The target is HicA, the toxin of a bacterial toxin-antitoxin system.

Target sequence: MDKRSVEKGLQKKGFVKDGGDHHYFVYFSMEGKKTPVKTKTSHGSSKYKTLGAPLIAQMARQCKLTKQEFTDLIECPLSQKKYEEQLLDQEII

Starting binder sequence: PSEKELRRRRMKRIIKKLEEIVEKAENAGKKAMEKLTEEYDDLLEEFEEASGGEEGELYKEVLKIVDEFEEVYQAFEKRQRKLKRKLKKLQ

Folding the sequences together gives this model.
């Protein structure tokens, strides 16, 4: 998956870049509350690199999703509202 | 209070202490898993940088390890959720 597309997808779904580290994304609830859910895209390498399968699996787990659900979150079928409902149902938030 | 009632009170206090030990053990396991997961994630990032995006035999080995870790992680999370629910019912 393209790293820039993943970062943009996360921000569309309620994740906010950490102000001091633009490789961390923290999920803020639809009520604006900071949650313990966060993910990292840090590679310290090229700006346009793709994310390999190991790192996609890592990010999915950090977002509390399966790999397919993470793909759906980034590519739009999984809305922020449904994602947040899933987190609440799992009592993560 | 009768002697029987005093024994019941003592047993209830002991049960509460046992429950606290179980909760402490669960929290220790959670912290250990969090620490190991951070080390694991850092090594995966280091591996991807070292690989330069080449998907040779070593990359295939890492993918097997990723599958194994995901299974271990999910089993751990499932057990954690079950224990949390049991502890809530005792409250």
């Amino acid at each position: 998956m393209d790293k820039r597309s993943v970062e943009k997808g996360l921000q569309k779904k309620g994740f906010v870049k950490d102000g001091g580290d633009h490789h961390y994304f923290v999920y803020f609830s639809m009520e604006g509350k900071k949650t313990p859910v966060k993910t990292k895209t840090s590679h310290g390498s090229s700006k346009y690199k793709t994310l390999g399968a190991p790192l996609i699996a890592q990010m999915a787990r950090q977002c509390k999703l399966t790999k397919q659900e993470f793909t759906d979150l980034i590519e739009c079928p999984l809305s922020q509202k449904k994602y947040e409902e899933q987190l609440l149902d799992q009592e993560i938030i | 209070p009768s002697e029987k009632e005093l024994r019941r009170r003592r047993m209830k206090r002991i049960i509460k202490k046992l429950e606290e030990i179980v909760e402490k053990a669960e929290n220790a396991g959670k912290k250990a898993m969090e620490k190991l997961t951070e080390e694991y994630d850092d090594l995966l990032e280091e591996f991807e940088e070292a690989s330069g995006g080449e998907e040779g035999e070593l990359y295939k080995e890492v993918l097997k390890i990723v599958d194994e870790f995901e299974e271990v992680y999910q089993a751990f999370e499932k057990r954690q959720r079950k224990l949390k629910r049991k502890l809530k019912k005792l409250q």

All structures and effects on binding described here come from computation, not measurement.

The first variant changes L to Y at position 44, E to Y at position 49 and Y to S at position 59. Predicted affinity turns out far lower. In the starting binder, L44 on the second helix and Y59 on the third both rest against the target's P54, while E49 only grazes its H43 and S45. The variant has no reliable modelled pose. Enlarging one partner of the proline while shrinking another may spoil the fit, but the effects cannot be separated.

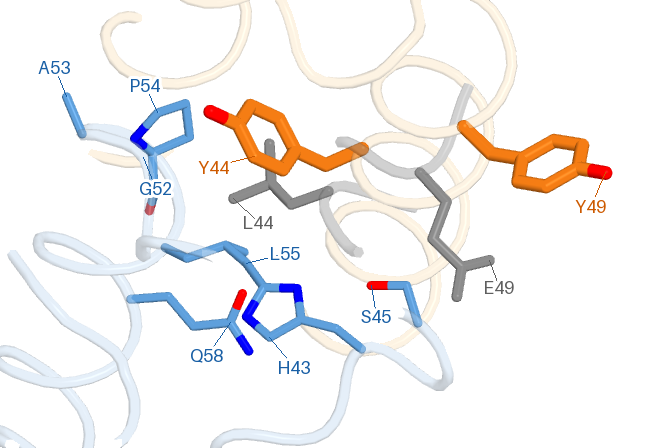
The changes L to Y at 44 and E to Y at 49, laid onto the earlier pose near target H43, S45 and P54, with old side chains gray, new ones orange and target residues blue. Dashes in these pictures mark polar contacts in a single prediction; the description keeps to bonds found in a majority of the models.

Against the starting design, E to W at position 45 likely wins on binding. The glutamate, on the second helix, formed a salt bridge with the target's K40. The tryptophan lies against target K40, T41, S42, H43, L51 and L55 and hydrogen bonds to Q58. Elsewhere, the binder's D41 gains a backbone hydrogen bond to Q58, and its E49 meets target S46. A broad ring that covers both polar and nonpolar surface appears to be worth more here than an ion pair. This becomes the best design so far.

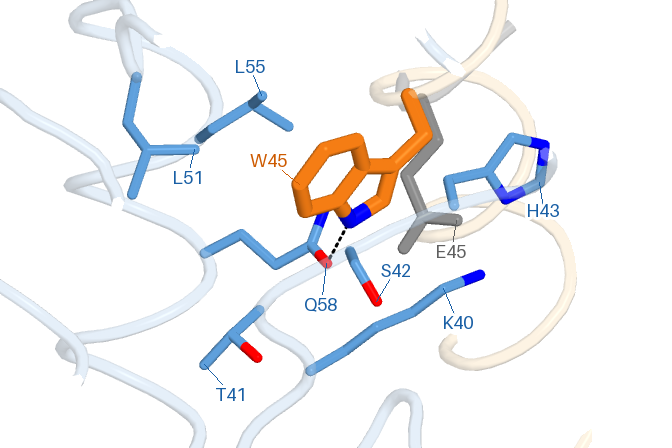
The change E to W at 45, with target K40, T41, S42, H43, L51, L55 and Q58.

Changing L to F at position 44 is expected to weaken binding greatly. The leucine packs against the target's P54, and with phenylalanine no dependable complex emerges. Both side chains are hydrophobic, so the difficulty is probably shape: a rigid, flat ring may not fit where a branched chain does. The leucine stays.

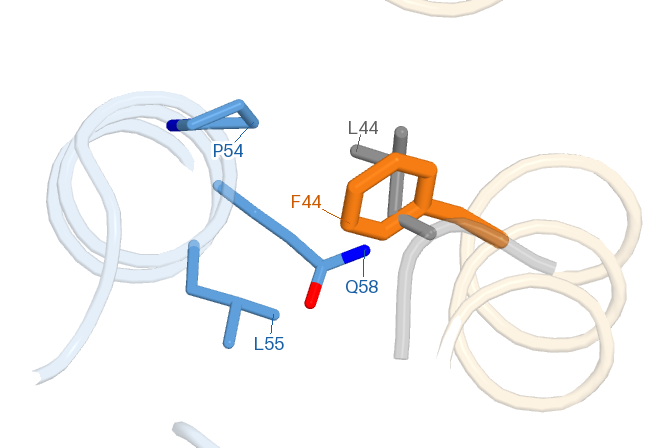
The change L to F at 44, with target P54, L55 and Q58.

According to the structural model, L to P at position 44 sharply decreases binding to the target. The leucine's contact with target P54 again gives way to an uncertain pose. Proline has less reach and cannot donate the backbone hydrogen bond that a helix needs, so it may also distort the binder's second helix.

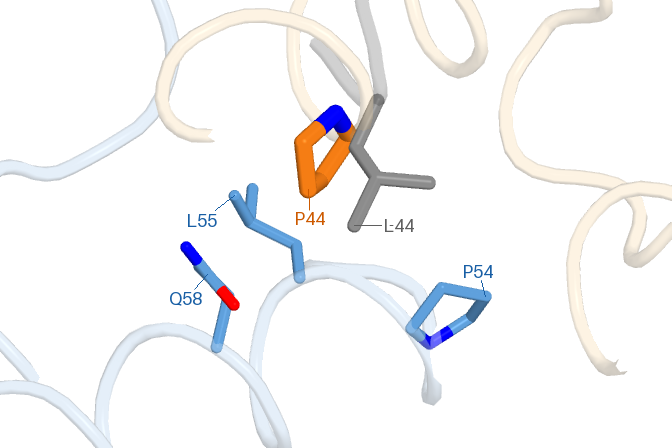
The change L to P at 44, with target P54, L55 and Q58.

If the binder is given L to P at position 44, E to K at position 46 and L to M at position 63, it will likely bind the target far worse. Both leucines pack on target P54, whereas E46 just brushes H43. The variant cannot be placed with confidence. Since the proline alone already has this effect, little can be learned about the lysine or methionine.

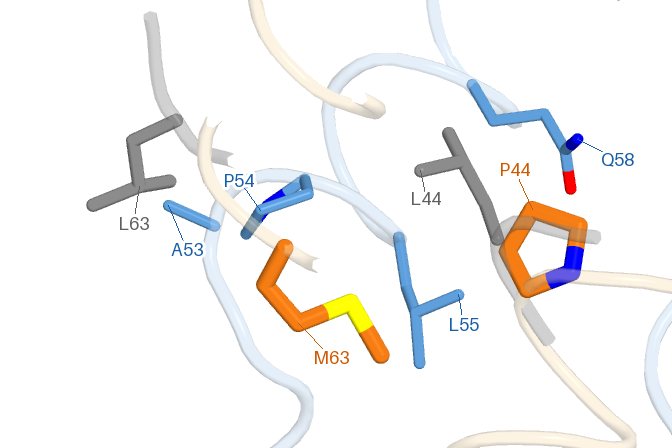
The changes L to P at 44 and L to M at 63, with target A53, P54, L55 and Q58.

The predicted outcome of Y to A at position 40 is a large loss in engagement of the target. This tyrosine on the second helix makes only glancing contact with target R61, yet the alanine variant has no trustworthy pose. So small a contact does not explain the result. The ring may instead help hold the binder's own helices in place.

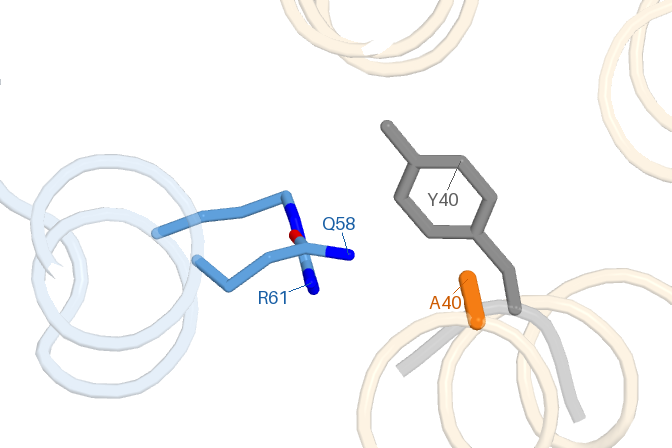
The change Y to A at 40, with target Q58 and R61.

The next variant changes D to V at position 42, E to Q at position 48 and Y to R at position 73. Predicted affinity turns out higher. Valine gives up the aspartate's salt bridge with target K40 and scarcely reaches H43. Glutamine keeps the glutamate's packing on target L55 and adds hydrogen bonds to the backbone of T50 and G52, plausibly because an amide can donate as well as accept them. Arginine, on the third helix, packs on target R61 as the tyrosine did, despite their like charges. The binder's Y59 also gains a hydrogen bond to the backbone of target A53, while its F69 leaves R61. No single change can be credited, and all three pass into the best design so far.

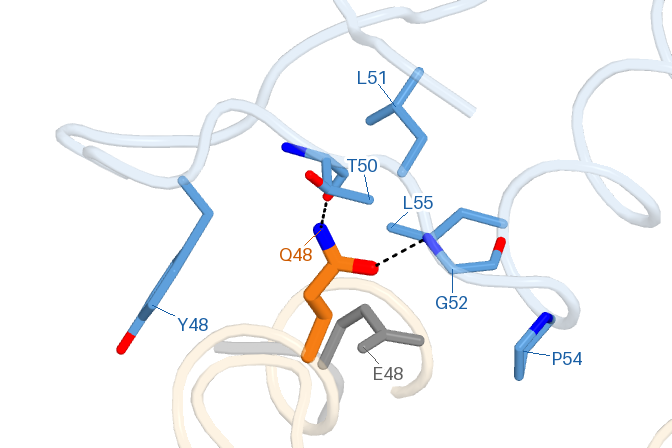
The change E to Q at 48, with target Y48, T50, L51, G52, P54 and L55.

Against the best design so far, a variant with V to K at position 42, W to E at position 45 and R to E at position 73 likely loses heavily on binding. The lysine finds no lasting partner. E45 forms a salt bridge with target K40 and a hydrogen bond to H43, and E73 replaces a like-charge pairing with a salt bridge to target R61. But the tryptophan's wide coverage is gone, the binder's L44 leaves P54, and its Q48 loses the hydrogen bonds to the target backbone. The new ion pairs apparently cannot repay these losses, and the variant is set aside.

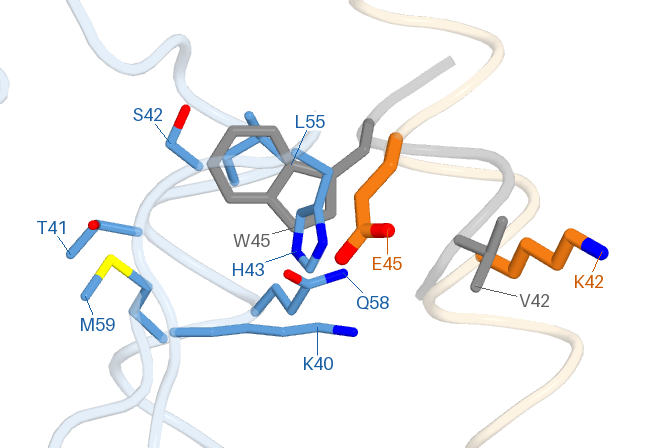
The changes W to E at 45 and V to K at 42, with target K40, T41, S42, H43, L55, Q58 and M59.

Changing V to D at position 42 is expected to improve binding. Where valine hardly reached target H43, the restored aspartate packs against it and recovers the salt bridge with K40. The binder's W45 also gains contact with target Y48, and its E46 with H43. A short acid seems well suited to this spot beside a lysine, which suggests that the earlier gain came from position 48, position 73 or both, in spite of the valine. D42 is carried forward in the best design so far.

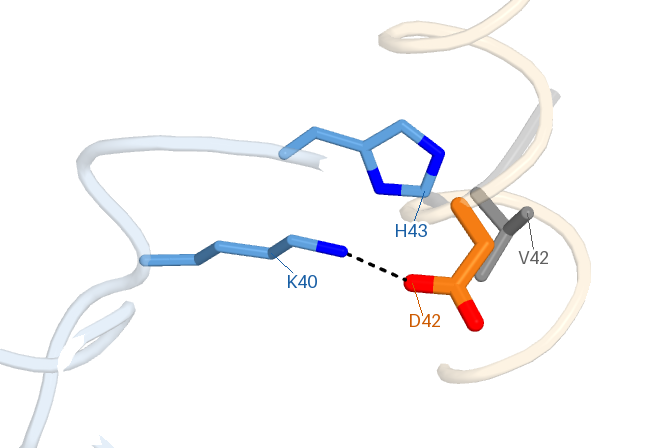
The change V to D at 42, with target K40 and H43.

According to the structural model, E to K at position 23 leaves binding essentially unaffected. Neither side chain makes a steady contact with the target from this site on the first helix, which probably explains why the charge can be reversed. The binder's E46 slips off target H43 at no evident cost. The change is not kept.

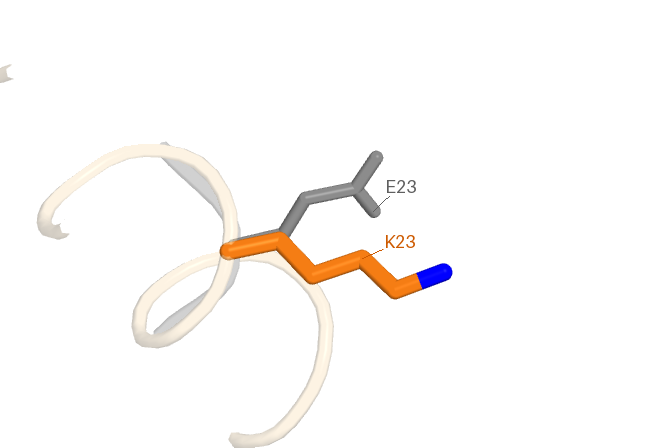
The change E to K at 23, with no target residue close enough to be drawn.

If the binder is given E to D at position 70, it will likely bind the target much worse. The glutamate, on the third helix, has no steady target partner, and the aspartate only skims R61. The larger differences lie elsewhere. The binder's D41 loses its salt bridge with R61 and its backbone hydrogen bond to Q58, pairing with K40 instead, and W45 loses its hydrogen bond to Q58. Binder Y40 and L44 now pack on Q58. This rearranged polar network may account for the loss, though why a slightly shorter acid should cause it is unclear.

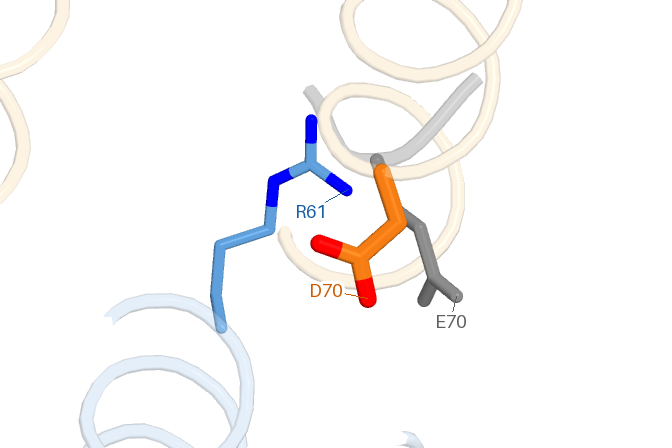
The change E to D at 70, with target R61.

For V to W at position 66, the predicted outcome is a large loss of binding. The valine belongs to the group of third-helix side chains that meet target P54, and with tryptophan no credible pose is found. The ring that helps at position 45 is probably too bulky for this closely packed site.

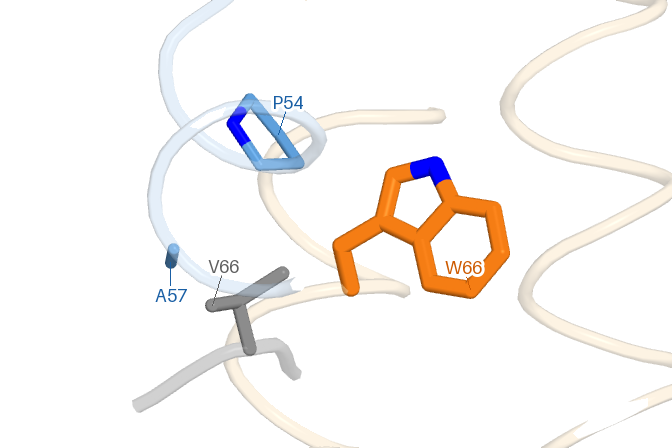
The change V to W at 66, with target P54 and A57.

Another variant changes D to E at position 42, W to E at position 45 and Y to S at position 59. Predicted affinity turns out far lower. The longer acid at 42 holds neither target K40 nor H43. E45 bridges to K40 and hydrogen bonds to H43 and Q58, but lacks the tryptophan's reach to target Y48, L51, L55 and M59. Serine barely meets P54, and the binder's L44 and V66 lose that proline too, although F47 moves onto it. Both packed patches are thus eroded, and the blame cannot be assigned to one change.

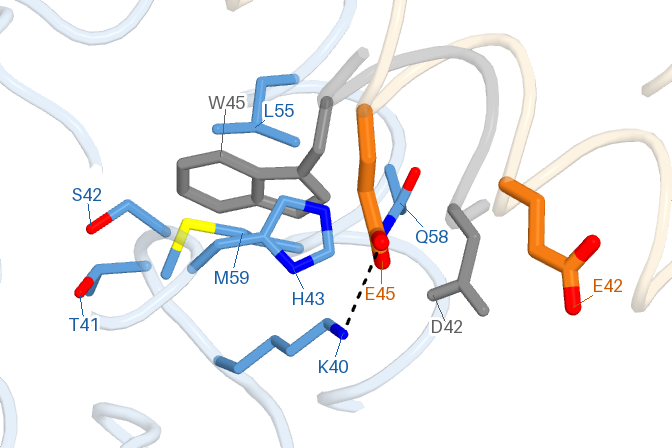
The changes W to E at 45 and D to E at 42, with target K40, T41, S42, H43, L55, Q58 and M59.

Against the best design so far, N to T at position 27 likely ties on binding. Like position 23, this first-helix site has no regular contact with the target before or after the change. The contact between binder E46 and target H43 again disappears, suggesting that it contributes little. The asparagine is retained.

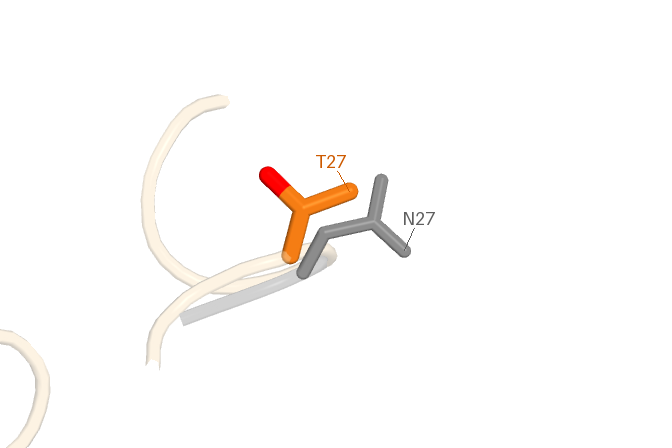
The change N to T at 27, with no target residue close enough to be drawn.

Together, D to K at position 41, D to G at position 42 and E to M at position 46 are expected to weaken binding severely. D41 engages target Q58, R61 and Q62, D42 pairs with K40, and E46 rests on H43. Without these acids the model settles on no reliable pose. Lysine would bring positive charge toward R61, and glycine could loosen the helix as well as remove a salt bridge, but their shares in the loss are unknown.

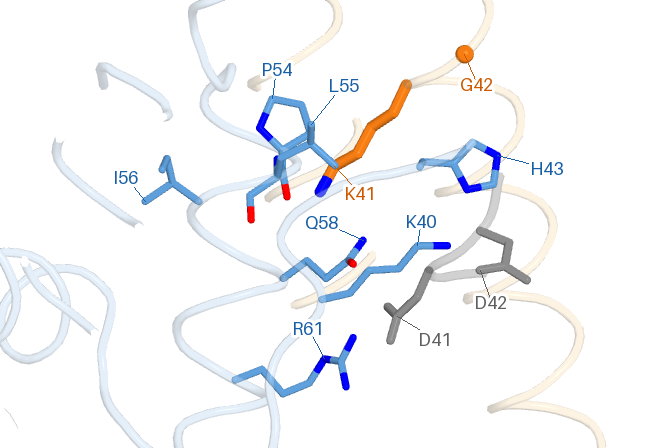
The changes D to K at 41 and D to G at 42, laid onto the earlier pose near target K40, H43, Q58 and R61.

According to the structural model, E to D at position 49 decreases binding. The glutamate lightly touches target H43 and Y48, whereas the aspartate packs on Y48 and hydrogen bonds to it. Binder E46 loses H43, but that also happens in variants that tie, so the contacts do not explain the decline. Aspartate's weaker tendency to form a helix is one possibility. The glutamate stays.

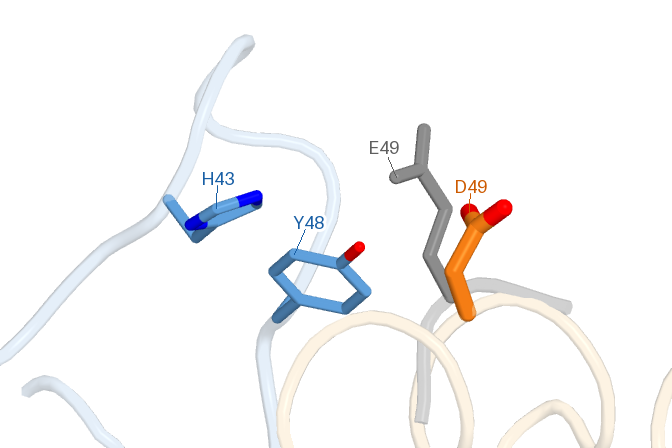
The change E to D at 49, with target H43 and Y48.

If the binder is given L to F at position 44, E to F at position 46 and V to I at position 66, it will likely bind the target far worse. L44 and V66 pack on target P54 and E46 on H43, while the variant yields no convincing complex. F44 alone was already enough for such a loss, so the other two changes cannot be judged.

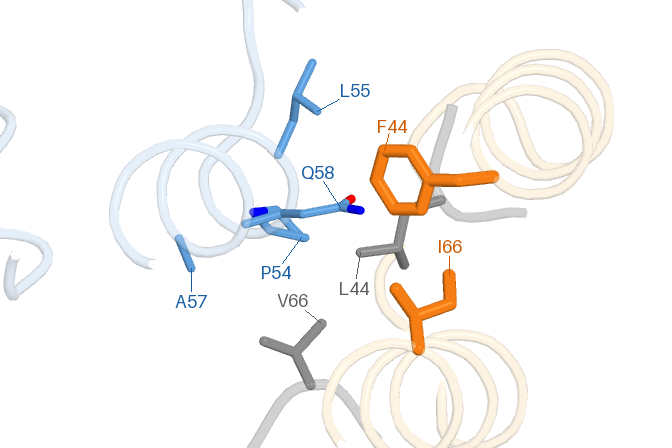
The changes L to F at 44 and V to I at 66, with target P54, L55, A57 and Q58.

The best design overall carries E to W at position 45, E to Q at position 48 and Y to R at position 73. It has a confidently modelled interface and is predicted to bind far better than the starting design.

Final binder sequence: PSEKELRRRRMKRIIKKLEEIVEKAENAGKKAMEKLTEEYDDLLWEFQEASGGEEGELYKEVLKIVDEFEEVRQAFEKRQRKLKRKLKKLQ

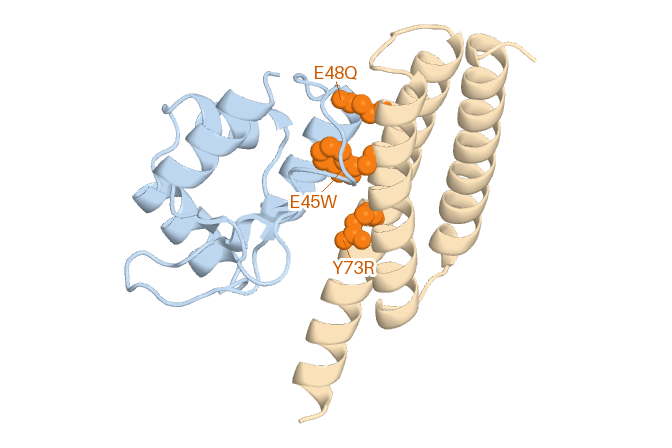
The whole final complex, with the target pale blue, the binder pale orange and side chains that differ from the start as orange spheres.

The predictions favor a binder that meets this target with its second and third helices and fits closely around target P54, using L44, Y59, V62, L63 and V66. Leucine is preferred at 44 and valine at 66. Next to this cluster, they favor tryptophan at 45, spread from the target's K40 and H43 to its L51, L55 and M59 and hydrogen bonded to Q58.

Around that packing, the favored polar residues are aspartate at 41, facing target Q58, R61 and Q62, and aspartate at 42, facing K40. Glutamine at 48 bonds to the target backbone at T50 and G52, and arginine at 73 lies against R61, although their benefit is seen only as a pair. The binder's K84 adds a salt bridge to target E91, which no variant tests.

The predictions argue against aromatic rings or proline at 44, tryptophan at 66, and trading the tryptophan at 45 for a salt bridge. They also favor keeping Y40, E49 and E70, which matter more than their sparse contacts suggest, while positions 23 and 27 on the first helix tolerate the changes tried.